The target is an Hpt domain-containing protein from a Xanthomonadales bacterium; Hpt domains typically relay phosphate in bacterial signaling. The binder is a small helical protein of 77 residues.

Target sequence: MSTDQALLELYFESLANRRGELQRGWDELRTGVGDEATVQRIKNHLHQLAGSAGAYGFAGLGDAARTLELVCADWLGAESAARDDVDRFSRRSQGDFDELDYQLEFVLQRAASA

Starting design: SRRMRMARRVLLFIAFIFDEFDDEIDGFEFDDEDEDKTIRELMELIASMMKKVSGKDYEMLERLYQILEELLKEGNQ

Here is the predicted structure of the unmutated complex.
Amino acid sequence: MSTDQALLELYFESLANRRGELQRGWDELRTGVGDEATVQRIKNHLHQLAGSAGAYGFAGLGDAARTLELVCADWLGAESAARDDVDRFSRRSQGDFDELDYQLEFVLQRAASA
Amino acid sequence: SRRMRMARRVLLFIAFIFDEFDDEIDGFEFDDEDEDKTIRELMELIASMMKKVSGKDYEMLERLYQILEELLKEGNQ
């Protein structure tokens, strides 16, 4: 296996793990169990994805991660009176999460087919 | 070059997996005129990180080190 393939496989393993963490975190928001720390954890994962995905050739994933990262940052930066409950936040942001998850699935399915 | 693109990908991967090494990563410099030196210096950085971690983190860094070791061998062929 080439060094290029070896590094890509490490990256795909990381993506699969982060997808699981993102799905679990998002489910916490949807059910109202999550809090500010949950949104912060999700934002950190998105920041890391946005920073790495383009260098690995996955611009669509990077763009989707950046979009949702900014949505999370806006929520985290809002004053408490302007800040939605986490379940309401997740509902209005669900489209951005769905696009992110689609991009993750797209990349990971191609990794499995290689 | 391909080897330097791969080295940058390795450093970026470390940066986004291991938050605790931001200072070391920020200080690392790529020398496009001496690829072998850059790859060796990155390997030394990873080896130093391996001394500070254990378990799965150690194993991940070891895999990255081995990738760079192969890149260095490719430059010598």
């Amino acid at each position: 296996m080439s060094t290029d393939q070896a590094l890509l496989e490490l990256y795909f393993e990381s993506l699969a793990n982060r997808r699981g963490e993102l799905q679990r975190g998002w489910d916490e928001l949807r059910t109202g169990v999550g809090d500010e720390a949950t949104v912060q954890r999700i934002k950190n994962h998105l920041h890391q994805l946005a920073g790495s995905a383009g260098a690995y050739g996955f611009a669509g994933l990077g763009d989707a991660a950046r979009t949702l990262e900014l949505v999370c940052a806006d929520w985290l930066g809002a004053e408490s009176a302007a800040r939605d409950d986490v379940d309401r936040f997740s509902r209005r942001s669900q489209g951005d999460f769905d696009e992110l998850d689609y991009q993750l699935e797209f990349v990971l399915q191609r990794a499995a087919s290689a | 070059s391909r080897r330097m693109r791969m080295a940058r990908r390795v450093l970026l991967f470390i940066a986004f997996i291991f938050d605790e090494f931001d200072d070391e990563i920020d200080g690392f410099e790529f020398d496009d005129e001496d690829e072998d030196k850059t790859i060796r210096e990155l390997m030394e950085l990873i080896a130093s990180m391996m001394k500070k971690v254990s378990g799965k983190d150690y194993e991940m860094l070891e895999r990255l080190y081995q990738i760079l070791e192969e890149l260095l061998k490719e430059g010598n062929q």

Every structure and every verdict on binding here is computed; nothing has been measured.

In the starting model, the binder lays its first and fourth helices against a helical surface of the target. On helix 1, Arg2 forms a hydrogen bond with the target's Thr3 and a salt bridge with its Asp4, while Met6 and Val10 cover the target's Leu7. Arg9 uses its side chain to bond to the backbone of the target's Ala55 and its own backbone to bond to the target's Tyr56. Further along, Phe13 lies on the target's Leu10, Tyr11 and Ser14, and Phe16 reaches Gln48, Gly51 and Ser52. From helix 4, Met60, Arg63 and Leu64 meet the target's Leu10, Arg63 also pairs with Glu13, and Ile67 sits on Ala6 and Leu7. Glu70 and Glu74 lie at the edge, by the target's Thr3.

## Trial 1: Arg8→His

The edit is Arg8→His on helix 1, and its predicted effect is positive. Neither the arginine nor the histidine holds a steady contact with the target, so the change at the site itself is silent. Elsewhere in the model, the binder's Leu12 now packs on the target's Ser52, Phe16 gains Leu15, and the backbone of Ala15 bonds to Gln48, while Met60 loses its packing on Leu10. These shifts accompany the gain but do not clearly explain it. His8 is carried forward in the template.

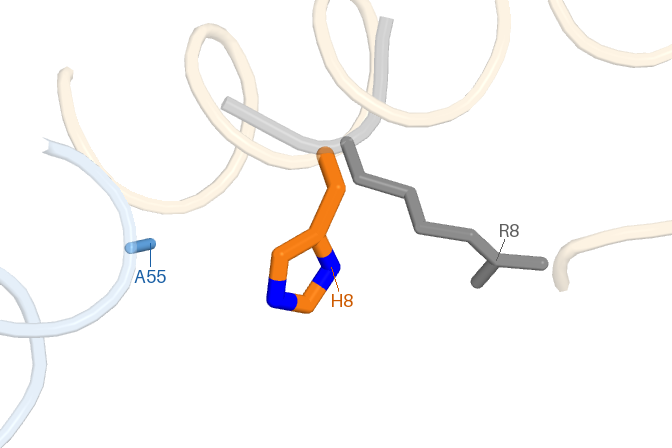
Close-up of Arg8→His near the target's Ala55, with the old side chain in gray, the new one in orange and the target's residues in blue. Throughout, dashed lines are the polar contacts of just the one model drawn; the text counts only contacts that most of the models share.

## Trial 2: Phe13→Trp and Phe16→Val

This trial pairs Phe13→Trp with Phe16→Val, both on helix 1, and the pair is computed to be strongly unfavorable. In the template, Phe13 covers the target's Leu10, Tyr11 and Ser14, while Phe16 spreads over a patch from Tyr11 to Leu49 and its backbone bonds to Arg18 and Gln48. The model of the variant is too uncertain for its new contacts to be read. One edit enlarges an aromatic side chain and the other removes one, so a poorer fit is a reasonable inference, but the blame cannot be divided. The template is unchanged.

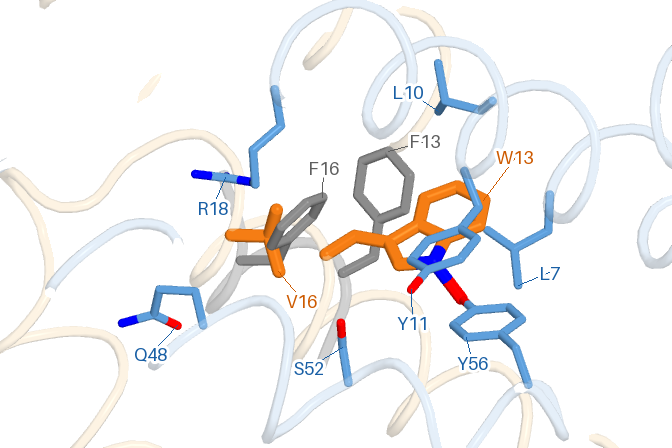
Close-up of Phe13→Trp and Phe16→Val, with the target's Leu7, Leu10, Tyr11, Arg18, Gln48, Ser52 and Tyr56.

## Trial 3: Ile17→Val and Glu41→Asp

Here Ile17→Val on helix 1 is combined with Glu41→Asp on helix 3, and the predicted effect is positive. Ile17 packs on the target's Ser14; the shorter valine makes only light contact with Ser14 and Arg18. Residue 41 has no steady contact before or after, and its edit keeps the negative charge. The interface therefore gains nothing visible, and the contacts leave the improvement unexplained. Both edits enter the template together, without a way to tell which one matters.

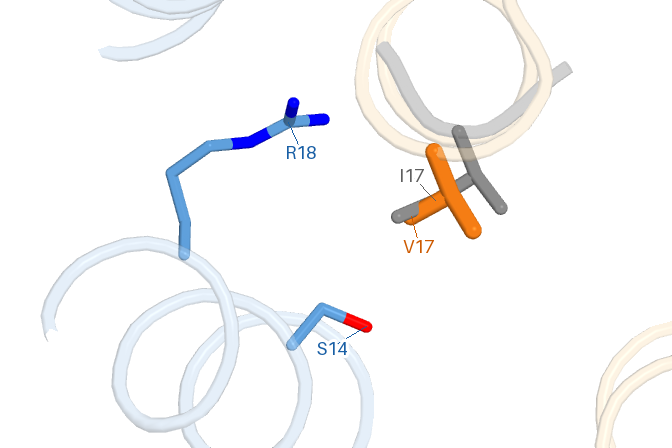
Close-up of Ile17→Val beside the target's Ser14 and Arg18.

## Trial 4: Ile67→Leu and Glu74→Tyr

Two helix 4 edits, Ile67→Leu and Glu74→Tyr, are computed to be highly unfavorable together. Ile67 packs on the target's Ala6 and Leu7. Leu67 keeps Leu7 but trades Ala6 for Thr3, a noticeable shift for a side chain of the same size and similar greasiness. Glu74 only grazes the target's Thr3, and Tyr74 has no steady contact at all. The different shape of leucine may suit the Ala6 side of the site less well, though the tyrosine could equally contribute. Neither edit is kept.

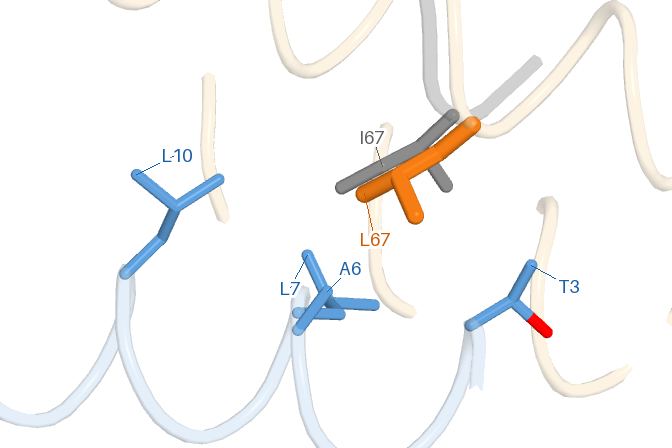
Close-up of Ile67→Leu with the target's Thr3, Ala6, Leu7 and Leu10.

## Trial 5: Leu12→Ala

A single edit, Leu12→Ala on helix 1, has a predicted effect that is essentially neutral. Leu12 packs on the target's Ser52, whereas the small alanine makes only slight contact with Ser52 and Ala55. The binder's Phe16 now packs on Ser52, which may offset some of the lost surface. The model also loses Arg9's packing on Leu7 and the salt bridge from Arg63 to the target's Glu13, yet the overall verdict hardly moves. Because the edit stands alone, it suggests that a large side chain at position 12 is not essential. The template keeps Leu12.

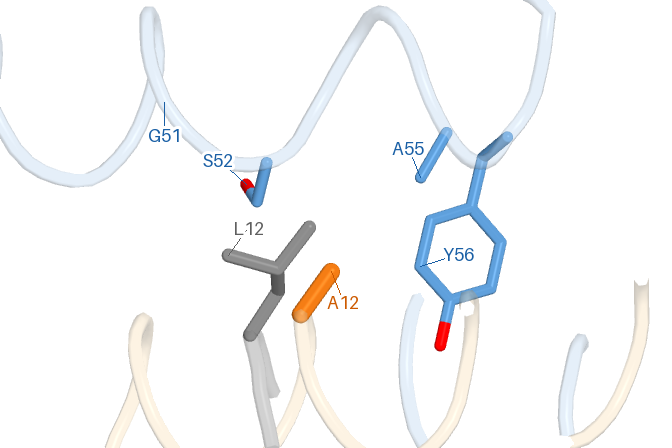
Close-up of Leu12→Ala with the target's Gly51, Ser52, Ala55 and Tyr56.

## Trial 6: Arg9→Tyr and Phe13→Val

Arg9→Tyr and Phe13→Val both alter the face of helix 1 that meets the target, and their combined predicted effect is strongly negative. Arg9 packs on the target's Leu7, Ala55 and Tyr56, with its side chain bonded to the backbone of Ala55. Phe13 covers Leu10, Tyr11 and Ser14. No reliable placement emerges for the variant, so its replacement contacts are unknown. Tyrosine lacks arginine's positive charge, and valine offers less surface than phenylalanine; either loss could matter, and the trial does not separate them. The template stands.

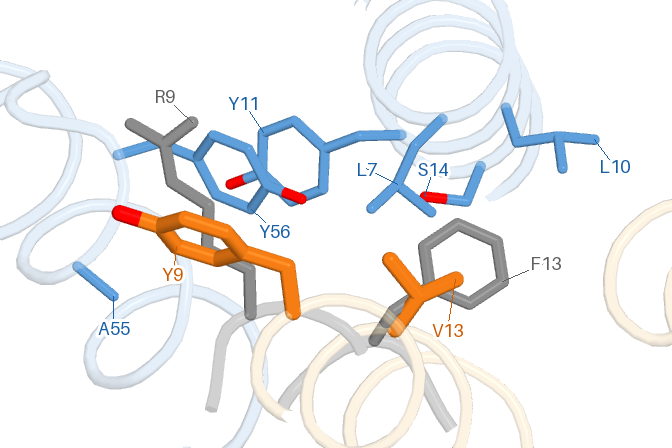
Close-up of Arg9→Tyr and Phe13→Val, with the target's Leu7, Leu10, Tyr11, Ser14, Ala55 and Tyr56.

## Trial 7: Arg9→Phe, Arg63→Val and Ile67→Tyr

This trial joins Arg9→Phe on helix 1 to Arg63→Val and Ile67→Tyr on helix 4, and the set is computed to be very unfavorable. Phe9 packs broadly, on the target's Leu7, Tyr11, Ser52, Ala55 and Tyr56, but the hydrogen bonds to Ala55 and Tyr56 are gone. Val63 still packs on Leu10 without the salt bridge to Glu13. Tyr67 leaves Ala6, settling on Thr3, Asp4 and Leu7 with a hydrogen bond to Asp4. Nearby, Arg2 loses its bond to Thr3, and Met6 moves off Thr3 and Asp4 onto Tyr56. A plausible reading is that added greasy contact does not repay the lost polar pairing, but no single edit can be singled out. All three are dropped.

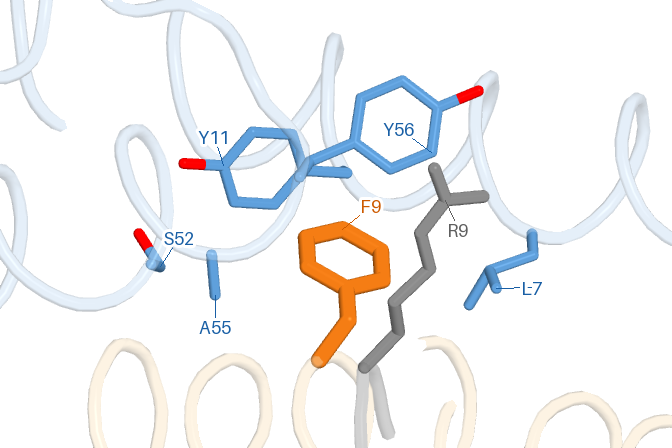
Close-up of Arg9→Phe with the target's Leu7, Tyr11, Ser52, Ala55 and Tyr56.

## Trial 8: Arg9→Val, Phe16→Tyr and Asp22→His

The edits are Arg9→Val and Phe16→Tyr on helix 1, plus Asp22→His on helix 2. Their joint predicted effect is sharply negative. Arg9 supplies the polar link to the target's Ala55, and Phe16 packs across Tyr11, Ser14, Leu15, Arg18, Gln48 and Leu49. Asp22 has no steady contact to lose. The variant's pose is not dependable enough to show what replaces them. Valine cannot supply arginine's side-chain hydrogen bond, and tyrosine brings a polar hydroxyl to a largely packed position; both are possible causes, still entangled. The template does not change.

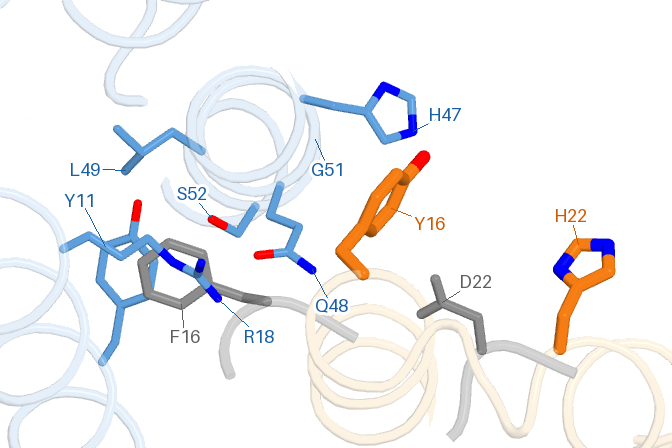
Close-up of Phe16→Tyr and Asp22→His, with the target's Tyr11, Arg18, His47, Gln48, Leu49, Gly51 and Ser52.

## Trial 9: Phe13→Trp, Arg63→Met and Ile67→Met

Phe13→Trp on helix 1 is tried with Arg63→Met and Ile67→Met on helix 4, and the combination is computed to be heavily unfavorable. The template side chains form a continuous stretch of contact: Phe13 on the target's Leu10, Tyr11 and Ser14, Arg63 on Leu10 and Glu13, and Ile67 on Ala6 and Leu7. The variant gives no trustworthy pose to compare. Methionine is uncharged, so it cannot pair with Glu13 as arginine does, which may be part of the cost. The roles of the bulkier tryptophan and the flexible Met67 remain unresolved. The template is retained.

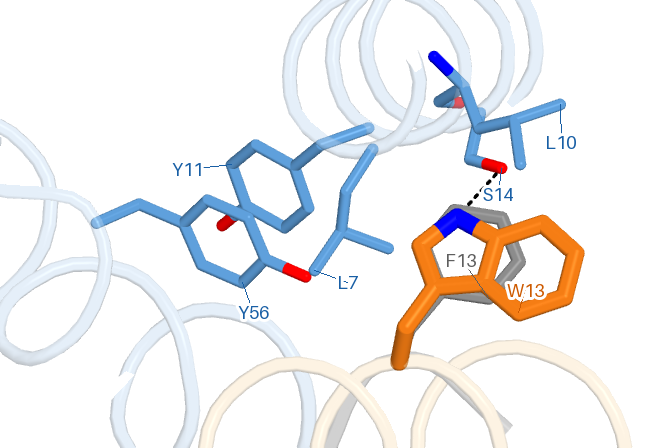
Close-up of Phe13→Trp with the target's Leu7, Leu10, Tyr11, Ser14 and Tyr56.

## Trial 10: Val17→Ala and Ile67→Ala

Val17→Ala on helix 1 and Ile67→Ala on helix 4 both shorten side chains, with a strongly negative predicted effect. At position 17 the light contact with the target's Ser14 and Arg18 persists. At position 67 the change is stark: Ile67 packs on Ala6 and Leu7, while Ala67 merely brushes Thr3. Contacts to Thr3 from Arg2, Met6 and Glu70 also disappear, although Phe16's backbone gains a bond to Gln48. The lost hydrophobic surface at 67 is the likelier explanation, but the paired design does not prove it. Val17 and Ile67 stay in the template.

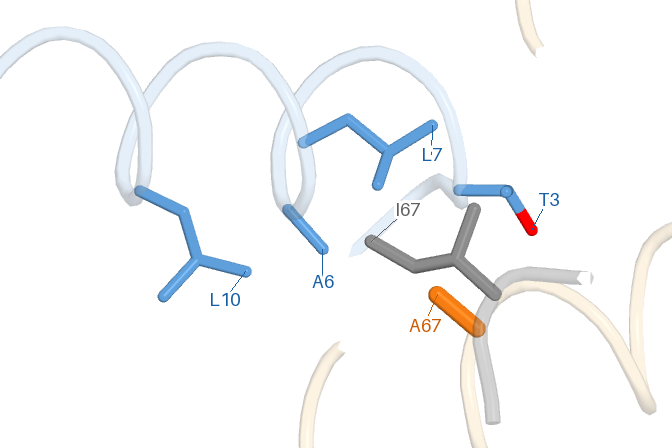
Close-up of Ile67→Ala with the target's Thr3, Ala6, Leu7 and Leu10.

## Trial 11: Asp19→Pro, Ile46→Val and Met60→Lys

The edits are Asp19→Pro in the loop after helix 1, Ile46→Val on helix 3 and Met60→Lys on helix 4, and together they are computed to be favorable. Asp19 only skims the target's Gln48, while Pro19 packs on it. Met60 lightly touches Leu10 and Ser14; Lys60 packs on Leu10, which the carbon-rich part of lysine can plausibly do. Residue 46 has no steady contact in either form. Against these gains, Leu12 loses its packing on Ser52 and Phe13 its packing on Ser14. The improvement belongs to the group, and all three edits are carried forward.

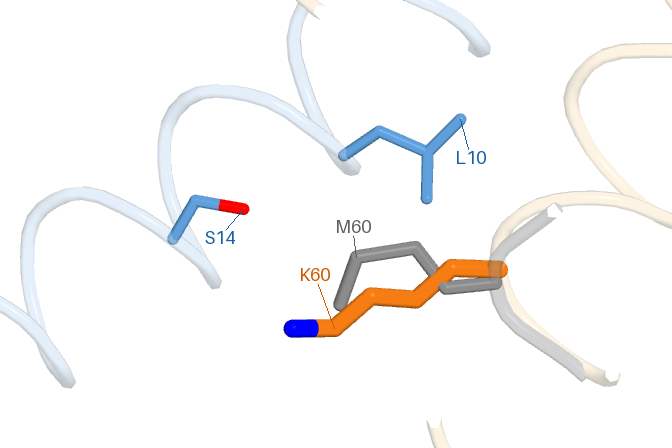
Close-up of Met60→Lys with the target's Leu10 and Ser14.

## Trial 12: Phe16→Glu, Arg63→His and Leu64→Lys

Phe16→Glu on helix 1 joins Arg63→His and Leu64→Lys on helix 4, and the predicted effect is severely negative. Phe16 packs on a wide patch that includes the target's Leu15, Gln48 and Ser52. Arg63 covers Leu10 and pairs with Glu13, whereas Leu64 makes only marginal contact with Leu7 and Leu10. The variant's placement is too uncertain to interpret. Glutamate is charged and lacks an aromatic ring, so it is a poor substitute for Phe16's packing, but the other edits may share the damage. The template remains in place.

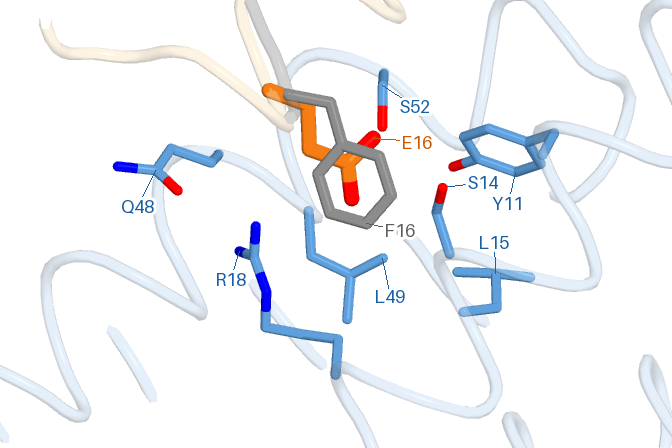
Close-up of Phe16→Glu, with the variant laid onto the earlier design's pose, beside the target's Tyr11, Ser14, Leu15, Arg18, Gln48, Leu49 and Ser52.

## Trial 13: Asn76→Gln

The lone edit Asn76→Gln, near the end of helix 4, leaves the prediction about where it was. Neither side chain has a steady contact with the target. Glutamine carries the same amide group on a slightly longer chain, so a neutral result is consistent with a mild change away from the interface. Asn76 stays in the template.

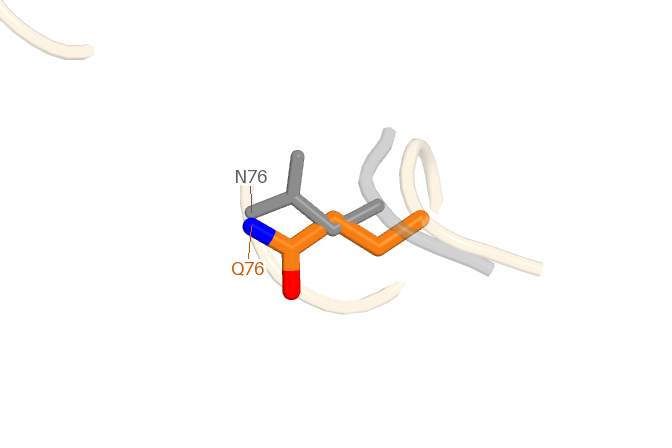
Close-up of Asn76→Gln, where no target residue is close enough to be drawn.

## Trial 14: Lys60→Val, Arg63→Met and Glu74→Trp

Three helix 4 edits, Lys60→Val, Arg63→Met and Glu74→Trp, are computed to be strongly unfavorable as a set. Lys60 packs on the target's Leu10, but Val60 has no steady contact. Met63 keeps Leu10 and loses the salt bridge to Glu13. Trp74 does gain packing on Thr3, where Glu74 made only glancing contact, yet Arg2's hydrogen bond to Thr3 vanishes. Shorter reach at 60 and lost charge at 63 offer a reasonable, if unseparated, explanation. The template is left as it is.

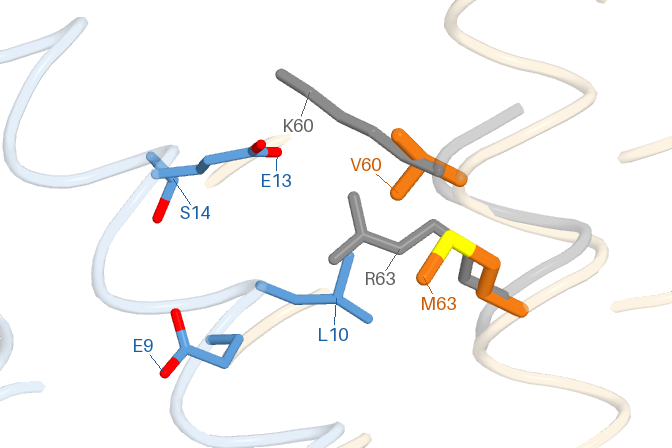
Close-up of Lys60→Val and Arg63→Met with the target's Glu9, Leu10, Glu13 and Ser14.

## Trial 15: Leu12→Thr, Arg63→Phe and Leu71→Gly

Leu12→Thr on helix 1 is combined with Arg63→Phe and Leu71→Gly on helix 4, and the predicted effect is markedly negative. Thr12 packs on the target's Ala55, and Phe63 packs on Ala6 and Leu10, so hydrophobic contact survives. What disappears is Arg63's salt bridge with Glu13, along with Arg2's bond to Thr3 and Met6's packing on Thr3 and Asp4. Gly71 also gives up a faint touch on Thr3. Glycine tends to loosen helices, so it could contribute as much as the lost charge does. None of the edits is retained.

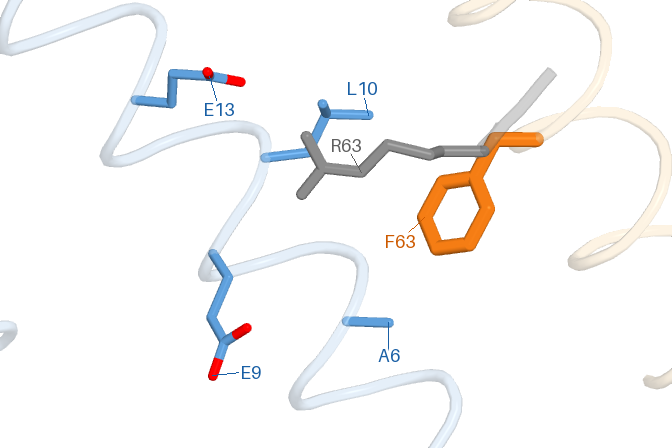
Close-up of Arg63→Phe with the target's Ala6, Glu9, Leu10 and Glu13.

## Trial 16: Gln66→Lys

Gln66→Lys, a single edit on helix 4, is predicted to make no real difference. Neither glutamine nor lysine has a steady contact with the target. The added positive charge appears to be tolerated at this position without improving the interface. Gln66 is kept.

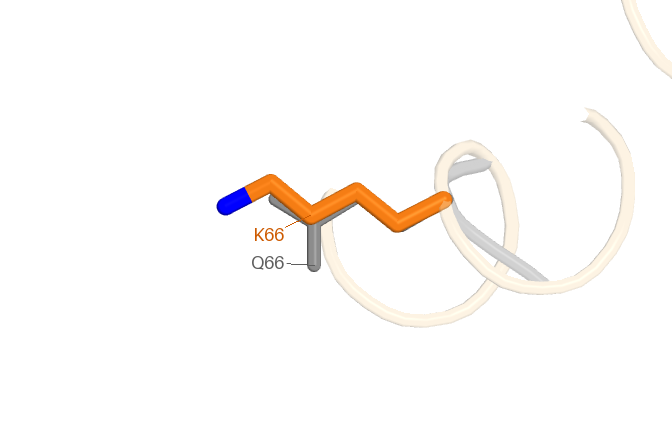
Close-up of Gln66→Lys, where no target residue is close enough to be drawn.

## The final design and what the target wants

The best design overall is the template from trial 11, carrying His8, Val17, Pro19, Asp41, Val46 and Lys60. It is predicted to be far better than the starting design.

Final design: SRRMRMAHRVLLFIAFVFPEFDDEIDGFEFDDEDEDKTIRDLMELVASMMKKVSGKDYEKLERLYQILEELLKEGNQ

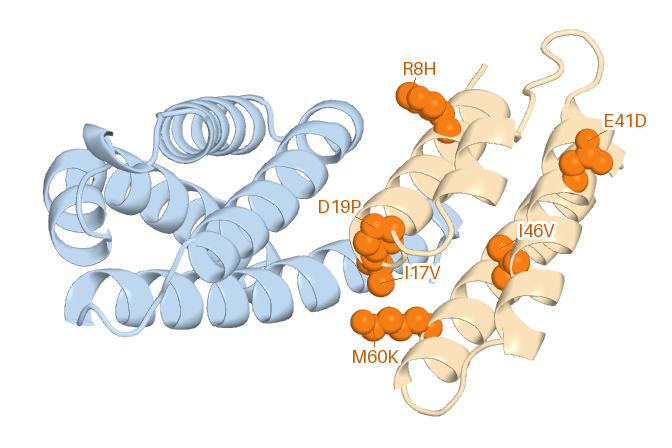
The whole final complex, with the target in pale blue, the binder in pale orange and the side chains that differ from the start as orange spheres.

The predictions favor a binder that joins a greasy center to a few well-placed charges. On helix 1, Phe13 and Phe16 cover the target's surface around Leu10, Tyr11, Leu15 and Gln48. Every replacement tried at either position sits in a strongly unfavorable combination, so keeping phenylalanine is the cautious choice, though neither site is tested alone. Arg9 calls for similar care: tyrosine, phenylalanine and valine all appear in losing sets, and the phenylalanine model shows that broad packing can coexist with lost hydrogen bonds. Arg2 and Met6 complete this side, at the target's Thr3, Asp4 and Leu7, but are never edited.

On helix 4, Ile67 fits the target's Ala6 and Leu7. Leucine, tyrosine, methionine and alanine all accompany large predicted losses there, which favors keeping the isoleucine without proving that it is the only option. Arg63 can cover Leu10 and pair with Glu13, and its uncharged or histidine replacements also fall in losing groups. The salt bridge alone may not be decisive, since it is absent from the model of the neutral Leu12→Ala edit. Lys60 on Leu10 and Pro19 on Gln48 belong to a favorable set, with credit shared.

The predictions advise against trading the arginines for greasy side chains, putting charge in place of Phe16, or trimming Ile67. Adding an aromatic at Glu74 also has no support, although both attempts include other edits. Position 12 looks more forgiving, as do Gln66 and Asn76 away from the contact surface. Finally, the gains that include His8, Val17 and Asp41 are a reminder that predicted improvement does not always come with a contact that explains it.